# Reading an Antibody Interface, Mutation by Mutation

The target is the pyridine nucleotide-disulphide oxidoreductase dimerisation domain-containing protein from Pseudomonadota. The structures and binding effects below are plausible, but all of them are computed predictions, and none has been measured.

Target sequence: MFTNPPLARVGLSESEARRQGIAVRVAKLPMRNVLRTQATDKTGGFMKVVVAANTDRILGFTMIGSEAGEVMAVIQTAMLAELPHAKLRDAVIAHLTVAEGLGPLLAGVTAQTDLDAVASY

Starting design, an antibody Fv with residues numbered sequentially along each chain: VH: EVQLVESGGGLVQPGGSLRLSCAASGFTFDDDDTHWVRQAPGKGLEWVASIGPYTGNTYYADSVKGRFTISADTSKNTAYLQMNSLRAEDTAVYYCAREDAETDSGGYFGYWGQGTLVTVSS VL: DIQMTQSPSSLSASVGDRVTITCRASQSKSSPAAWYQQKPGKAPKLLIYSDTKPQSGVPSRFSGSRSGTDFTLTISSLQPEDFATYYCQQKGETTDTFGQGTKVEIK

Predicted starting complex, target first:
Amino acid sequence: MFTNPPLARVGLSESEARRQGIAVRVAKLPMRNVLRTQATDKTGGFMKVVVAANTDRILGFTMIGSEAGEVMAVIQTAMLAELPHAKLRDAVIAHLTVAEGLGPLLAGVTAQTDLDAVASY
Amino acid sequence: EVQLVESGGGLVQPGGSLRLSCAASGFTFDDDDTHWVRQAPGKGLEWVASIGPYTGNTYYADSVKGRFTISADTSKNTAYLQMNSLRAEDTAVYYCAREDAETDSGGYFGYWGQGTLVTVSS
Amino acid sequence: DIQMTQSPSSLSASVGDRVTITCRASQSKSSPAAWYQQKPGKAPKLLIYSDTKPQSGVPSRFSGSRSGTDFTLTISSLQPEDFATYYCQQKGETTDTFGQGTKVEIK
Repeated sequence: MFTNPPLARVGLSESEARRQGIAVRVAKLPMRNVLRTQATDKTGGFMKVVVAANTDRILGFTMIGSEAGEVMAVIQTAMLAELPHAKLRDAVIAHLTVAEGLGPLLAGVTAQTDLDAVASY
Repeated sequence: EVQLVESGGGLVQPGGSLRLSCAASGFTFDDDDTHWVRQAPGKGLEWVASIGPYTGNTYYADSVKGRFTISADTSKNTAYLQMNSLRAEDTAVYYCAREDAETDSGGYFGYWGQGTLVTVSS
Repeated sequence: DIQMTQSPSSLSASVGDRVTITCRASQSKSSPAAWYQQKPGKAPKLLIYSDTKPQSGVPSRFSGSRSGTDFTLTISSLQPEDFATYYCQQKGETTDTFGQGTKVEIK
């Protein structure tokens, strides 16, 4: 985590999850859509999450941007607890933190569930 | 701006060994998943191996398991394919490919090198 | 492992024709597919990912679709630069699986 902006990765990539036979949902949020980065003018980068479609567990997380290591620690904790992504999505994370962006990020996973069900036909 | 360059191909006898390198430059991450794909003369594409260098997980096609080893050195932004016990059917152009974590590509291969030729013959 | 059956193996078409290439996966539980274009002596180039999404810089005449285990690449109006070989790709449990390829030739 010594890049500029900072970089953090934990868990499986989307490619690895698929090689393991795990159906996945993926969501991505540009850092410019996180209010704290706008306030600090550190808007570079993105967050990306990989969720198991059948268990709703977070499988992996990738981020480049301000506070990447601190945001990753939240994801790592949720992964250790086997927390369904919706529980983290609905957590009330402190306003004006970079980690607050996890709410909108994980909301994107839920929307994909509806699209995948339709596309099966 | 982004570039993948394969090297290490050449002529080798059956039973011999070669080590291919895939040097990456211009990528945001130095530990993206890297893939090797080969193409025998006049044939289609065949996936060979993949590595997730920040996870350490490796994946191999059945045709090469036990003979080929994929590895990565993230400090050099370089992946390697060690090929042992080579056979005539391993003759191919070997491409390295990489996904960019910023794309919404589903882990498919957005970036490819130019390929390096491996010829296995007596 | 997933088996990918790509058809046709080759086709001849004229500039302006609508071209359709199909891949069928052997298993109904399947990941989204990608499509690649390869010209002679060149590396493959990603055209479509996640069944329907065009890669940056890909002309709008290229489109992808999915119906169950059938994945389709359509070129709505074939151009001279589109004569190439096309591959589908889908990932299975332990392997990435490419289709056998479809060579698109000028009639």

## The tip of CDR-H3 and the edge of CDR-H1

Round 1 tested the VH mutation G107L. Binding by the G107L variant was predicted to trail that of the working design by a wide margin, so the mutation was dropped. Gly107 sits in CDR-H3, where it only grazed the target's Glu14 and Ser15. With Leu107 the model gave no reliable placement of the two proteins, so there are no new contacts to interpret. A likely reason is size and polarity: leucine puts a bulky, greasy side chain where there was none, facing one charged and one polar residue.

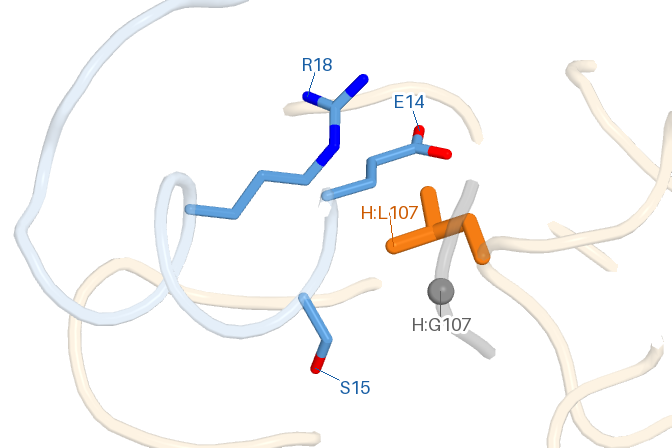
Close-up of VH G107L with the target's Glu14, Ser15 and Arg18; the old side chain is gray, the new one orange and the target's residues blue. Dashes in these pictures mark polar contacts in a single prediction; some don't hold up in repeat predictions, and the text doesn't count them.

Round 2 paired VH D31Y with VL K91Q. If D31Y/K91Q is applied to the binder, binding is expected to go up, and both mutations were carried forward. VH Asp31, in CDR-H1, had used its backbone to hydrogen-bond the target's Arg9. Tyr31 gave up that bond and instead lay against the target's Leu7 and Ile64, a reasonable match between an aromatic ring and greasy side chains. VL Lys91, in CDR-L3, had hydrogen-bonded the target's Ser15 but sat close to Arg19, which is also positive. Gln91 carries no charge, and at this stage it made only slight contact with the target's Arg18. Relief from that repulsion may have helped, but the two mutations were never separated, so neither can claim the gain.

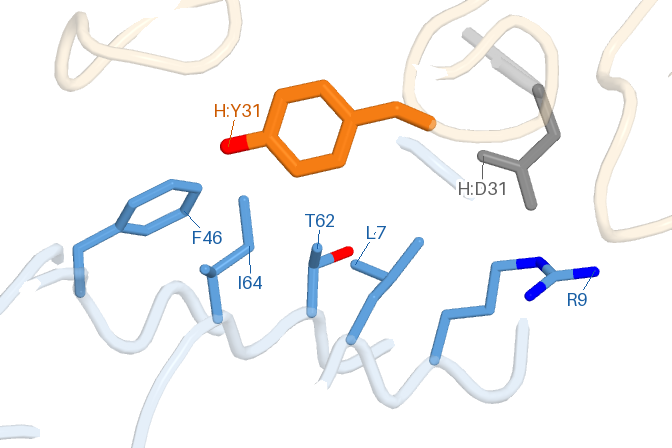
Close-up of VH D31Y with the target's Leu7, Arg9, Phe46, Thr62 and Ile64.

## CDR-H2 and its neighbor in CDR-H1

Round 3 changed two CDR-H2 residues together, VH S50W/Y59H. The pair was evaluated for its effect on binding to the target, and the predicted call is strongly unfavorable; the working design stayed as it was. Ser50 had hydrogen-bonded the target's Arg19. Tyr59 had done more, hydrogen-bonding Glu16 and Gln20 while its ring lay against Glu16 and Arg19. The variant yielded no dependable pose, so the fate of those contacts is unknown. Tryptophan is far larger than serine and may not fit, but this round alone cannot say which mutation did the damage.

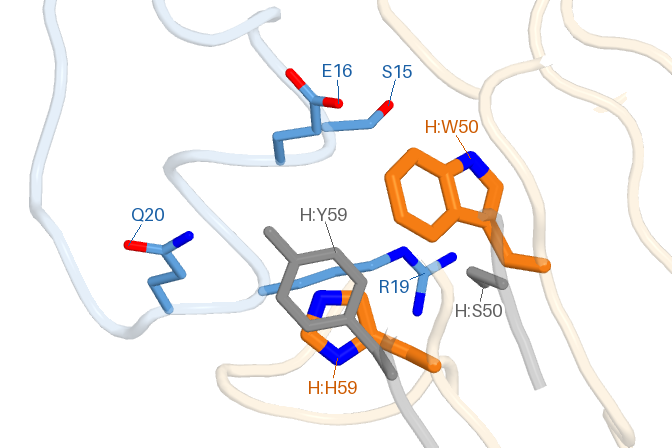
Close-up of VH Y59H and S50W with the target's Ser15, Glu16, Arg19 and Gln20.

Round 4 turned to CDR-H1 with VH D33R. Summary for D33R: a large predicted setback, and Asp33 was kept. Asp33 hydrogen-bonded the target's Ser13, although it also sat near Glu16, another negative charge. On charge alone, arginine might look like the better partner for that glutamate. The model nevertheless found no convincing arrangement for the variant. Arginine is much longer than aspartate and may simply not fit, but there are no modelled contacts to confirm it.

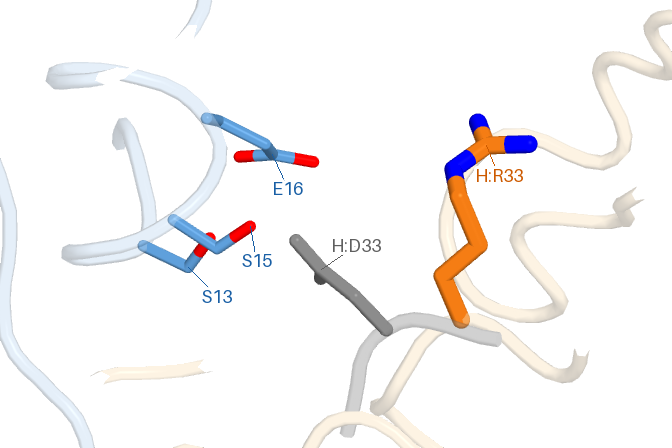
Close-up of VH D33R with the target's Ser13, Ser15 and Glu16.

Round 5 returned to CDR-H2 with VH Y59V alone. Y59V vs. the working design: predicted to be much weaker, and not adopted. Valine has neither the ring that lay against the target's Glu16 and Arg19 nor the hydroxyl group needed for side-chain hydrogen bonds to Glu16 and Gln20. No firm pose emerged, but the loss of both features is a sensible inference.

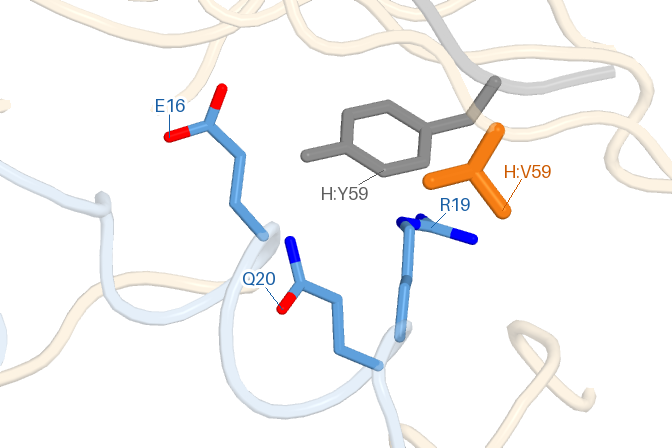
Close-up of VH Y59V with the target's Glu16, Arg19 and Gln20.

Round 6 made a finer cut at the same position with VH Y59F. Adding Y59F to the binder should, by the prediction, make binding much weaker, so Tyr59 stayed. Phenylalanine keeps the aromatic ring and removes only the hydroxyl group. The variant again lacked a trustworthy pose, yet the comparison is instructive: the ring alone was not enough, which suggests that the hydrogen bonds to the target's Glu16 and Gln20 matter.

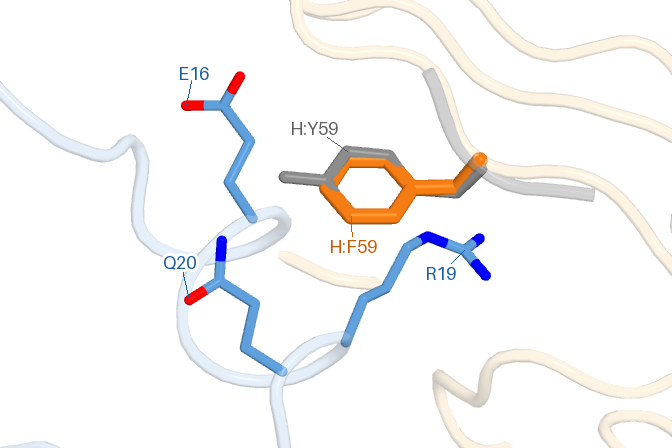
Close-up of VH Y59F with the target's Glu16, Arg19 and Gln20.

Round 7 tested VH S50R, also in CDR-H2. Binding by the S50R variant was predicted to trail that of the working design, and the mutation was set aside. Ser50 had hydrogen-bonded the target's Arg19. Arg50 lay against that same arginine instead, placing two positive charges side by side, which probably counts against it. The whole pose also shifted. VH Tyr54 gained packing on Leu7, and VL Gln91 and the backbone of VL Gly92 picked up Arg19. In exchange, VH Asp33 lost its hydrogen bond to Ser13, and VH His35 lost one to Arg19.

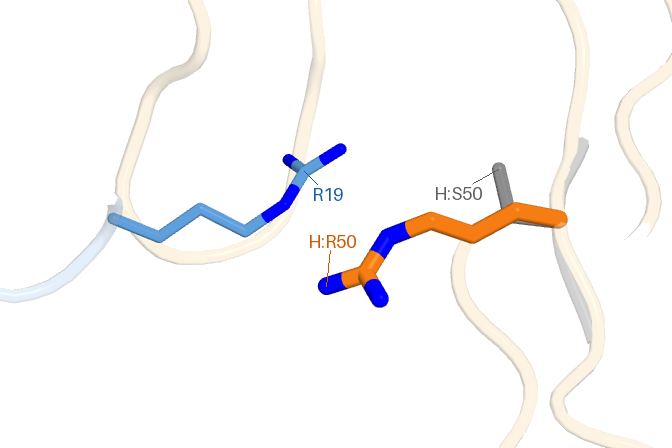
Close-up of VH S50R with the target's Arg19, the old binder laid onto the new pose.

## The base of CDR-H3 and the middle of CDR-L3

Round 8 shortened an acidic side chain in CDR-H3 with VH E99D. If E99D is applied to the binder, binding is predicted to stay flat, and the working design kept Glu99. Both versions hydrogen-bonded the target's Ser15, and both carry a negative charge, which fits the neutral result. Elsewhere, VH Asp104 gained a salt bridge with Lys28 and VH Tyr108 gained packing on Arg18, while VL Pro32 lost its own packing on Arg18. These changes appear to have had little net effect.

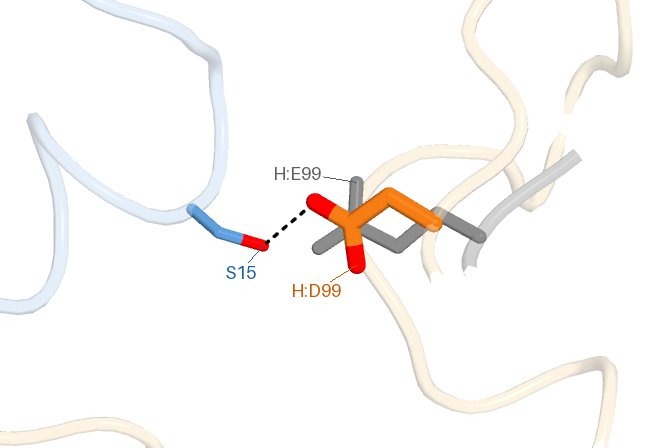
Close-up of VH E99D with the target's Ser15.

Round 9 moved to CDR-L3 with VL E93G. It was evaluated for its effect on binding to the target, and the predicted call is favorable; Gly93 joined the working design. Glu93 had made only slight contact with the target's Arg19, despite their opposite charges. Gly93 formed a hydrogen bond between its own backbone and that of the target's Gly21. With no side chain in the way, the two backbones can probably come closer. VH Asp33 also gained a hydrogen bond to Ser15 and VH Asp104 a salt bridge with Lys28, while the backbone of VH Glu102 lost its hydrogen bond to Lys28.

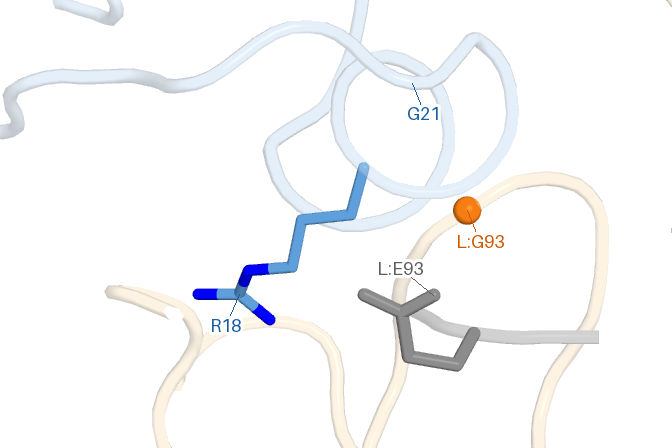
Close-up of VL E93G with the target's Arg18 and Gly21, the old binder laid onto the new pose.

## CDR-H1 at the target's greasy strand

Round 10 tested VH F29Y in CDR-H1. Summary for F29Y: a predicted improvement, and Tyr29 was carried forward. Phe29 had packed on the target's Leu7. Tyr29 kept that contact, added packing on Ile64, and used its side chain to hydrogen-bond the backbone of Pro5. The added hydroxyl group offers a simple explanation: the ring still suits the greasy surface, and a polar partner is now satisfied as well.

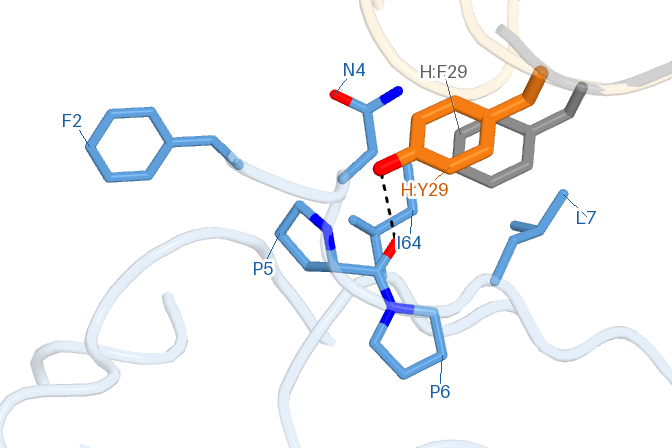
Close-up of VH F29Y with the target's Phe2, Asn4, Pro5, Pro6, Leu7 and Ile64.

## CDR-H3 and the light chain together

Round 11 brought back VH G107L, now joined by VL T94S in CDR-L3. G107L/T94S vs. the working design: predicted to be much weaker, and neither mutation was kept. This time the model did place Leu107, which packed on the target's Glu14, Ser15 and Arg18. VL Ser94 touched Arg19 as lightly as Thr94 had. Meanwhile VH Tyr54 lost its hydrogen bond to the backbone of Arg9, and VH Asp104 lost its salt bridge with Lys48, though it also moved away from the like-charged Glu14. More packing did not mean better predicted binding here, perhaps because a greasy side chain gains little beside charged and polar residues.

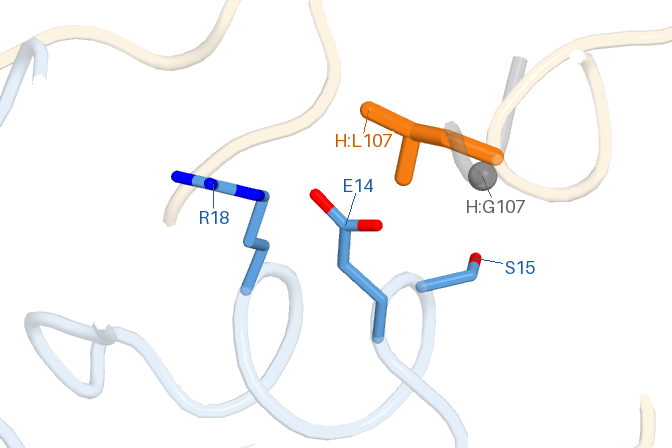
Close-up of VH G107L with the target's Glu14, Ser15 and Arg18.

Round 12 introduced two acidic residues, VH G106D in CDR-H3 and VL S30D in CDR-L1. Adding G106D/S30D to the binder should make binding much weaker, according to the prediction, and the working design was unchanged. The backbone of Gly106 had hydrogen-bonded the target's Arg18. Asp106 instead hydrogen-bonded the backbone of Glu14 and formed a salt bridge with Lys48, but it also crowded the negative charge of Glu14. VL Ser30 had only brushed Leu115, whereas Asp30 came near Asp116, another like charge. The pose shifted, and VH Asp104 lost its own salt bridge with Lys48, so one acid largely replaced another. Repulsion between negative charges is a plausible cause, but the two mutations cannot be told apart.

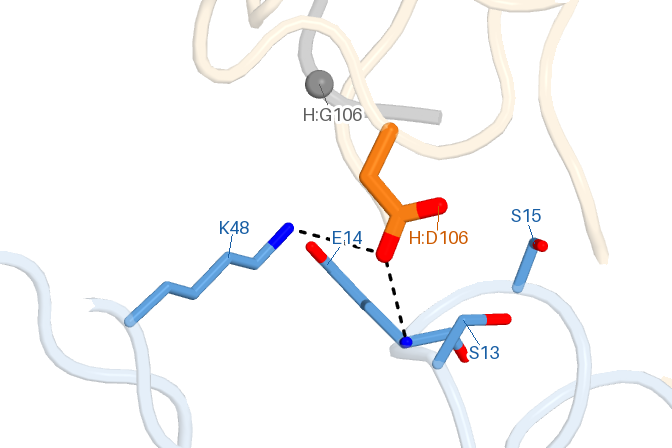
Close-up of VH G106D with the target's Ser13, Glu14, Ser15 and Lys48, the old binder laid onto the new pose.

## CDR-H2 beside the acidic helix

Round 13 tested VH G52N in CDR-H2. Binding by the G52N variant was predicted to trail that of the working design by a wide margin, and Gly52 remained. Gly52 had scarcely met the target's Glu16, while Asn52 hydrogen-bonded it. That looks like a gain when viewed alone, but the pose shifted. VH Thr28 lost its packing on Asn4, VH Asp33 its hydrogen bond to Ser13, and VH Trp47 its packing on Arg19. New contacts from VH Tyr31 to Leu7, and from VL Gln91 and the backbone of VL Thr94 to Arg19, did not make up for this in the prediction. The larger side chain may have forced the shift.

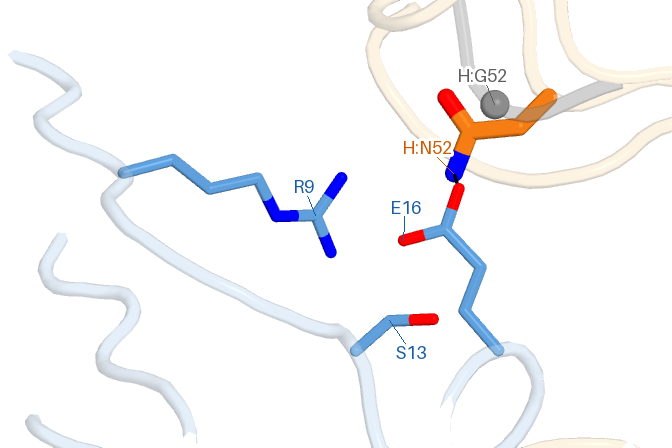
Close-up of VH G52N with the target's Arg9, Ser13 and Glu16.

## The light-chain loops and the paired VH loops

Round 14 combined two VL mutations, S28I in CDR-L1 and G93W in CDR-L3. If S28I/G93W is applied to the binder, binding is predicted to go down, and both were left out. Ser28 had lightly touched the target's Ser120, and Ile28 made no lasting contact. Trp93 packed on Val118 and Tyr121 and had a backbone-to-backbone hydrogen bond with Gly21. Against those gains, VH Tyr54 lost its bond to the backbone of Arg9, the backbone of VH Gly106 lost Arg18, and VL Gln91 lost its hydrogen bond to Arg18. The bulky tryptophan may have disturbed its surroundings, although the pairing with S28I leaves this open.

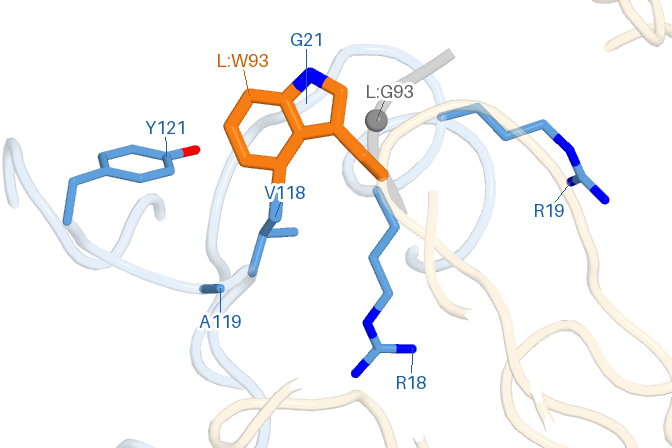
Close-up of VL G93W with the target's Arg18, Arg19, Gly21, Val118, Ala119 and Tyr121.

Round 15 joined VH D32L in CDR-H1 to VH G107L in CDR-H3. The pair was evaluated for its effect on binding to the target, and the predicted call is unfavorable; the working design stood. Asp32 had formed a salt bridge with the target's Arg9, while the uncharged Leu32 hardly met it. Leu107 again packed on Glu14 and Ser15. The pose shifted, costing VH Asp33 its hydrogen bond to Ser13 and VH Tyr59 its packing on Gln20. Losing the charge pair is a likely contributor, but not an isolated one.

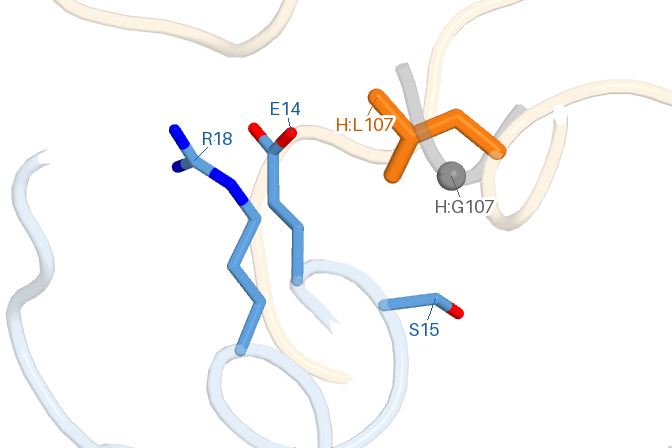
Close-up of VH G107L with the target's Glu14, Ser15 and Arg18.

The overall best was therefore the design that left round 10, carrying VH F29Y/D31Y and VL K91Q/E93G. Its predicted binding was far better than that of the starting design.

Final design: VH: EVQLVESGGGLVQPGGSLRLSCAASGFTYDYDDTHWVRQAPGKGLEWVASIGPYTGNTYYADSVKGRFTISADTSKNTAYLQMNSLRAEDTAVYYCAREDAETDSGGYFGYWGQGTLVTVSS VL: DIQMTQSPSSLSASVGDRVTITCRASQSKSSPAAWYQQKPGKAPKLLIYSDTKPQSGVPSRFSGSRSGTDFTLTISSLQPEDFATYYCQQQGGTTDTFGQGTKVEIK

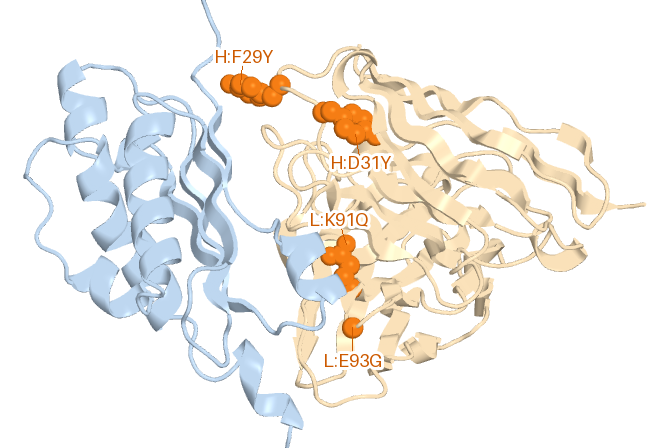
The whole final complex, with the target in pale blue, the binder in pale orange and the side chains that differ from the start as orange spheres.

## What this target wants from a binder

The predictions favor an aromatic residue with a hydroxyl group at VH 29, where it can cover the target's Leu7 and Ile64 and reach the backbone of Pro5. Tyrosine at VH 31 arrived in a favorable pair, but its packing is not a steady feature of the final model, so its own value is uncertain.

Tyrosine is the clear preference at VH 59: histidine (alongside S50W), valine and phenylalanine all fared far worse in its place. A small polar serine suits VH 50, next to the target's Arg19, where arginine was unfavorable by itself. Aspartate is favored at VH 33 over arginine, and aspartate at VH 32 pairs well with Arg9, though its replacement was tested only alongside G107L. At VH 99, glutamate and aspartate appear interchangeable.

Glycine is favored at VH 52, and also at VH 107, where leucine failed alone and in both combinations. VH 106 probably belongs with them, with the doubt that its mutation came paired. In the light chain, glycine at VL 93 was favorable by itself. Neutral glutamine at VL 91, which reaches Ser15 and Arg18 in the final model, came in with D31Y and shares its credit.

What to avoid, by these predictions, is bulk at the glycine positions, extra positive charge against Arg19, and probably extra negative charge near Glu14 or Asp116. The broader lesson is to judge a mutation by the whole interface: several variants gained a contact at the mutated residue and were still predicted to bind less well.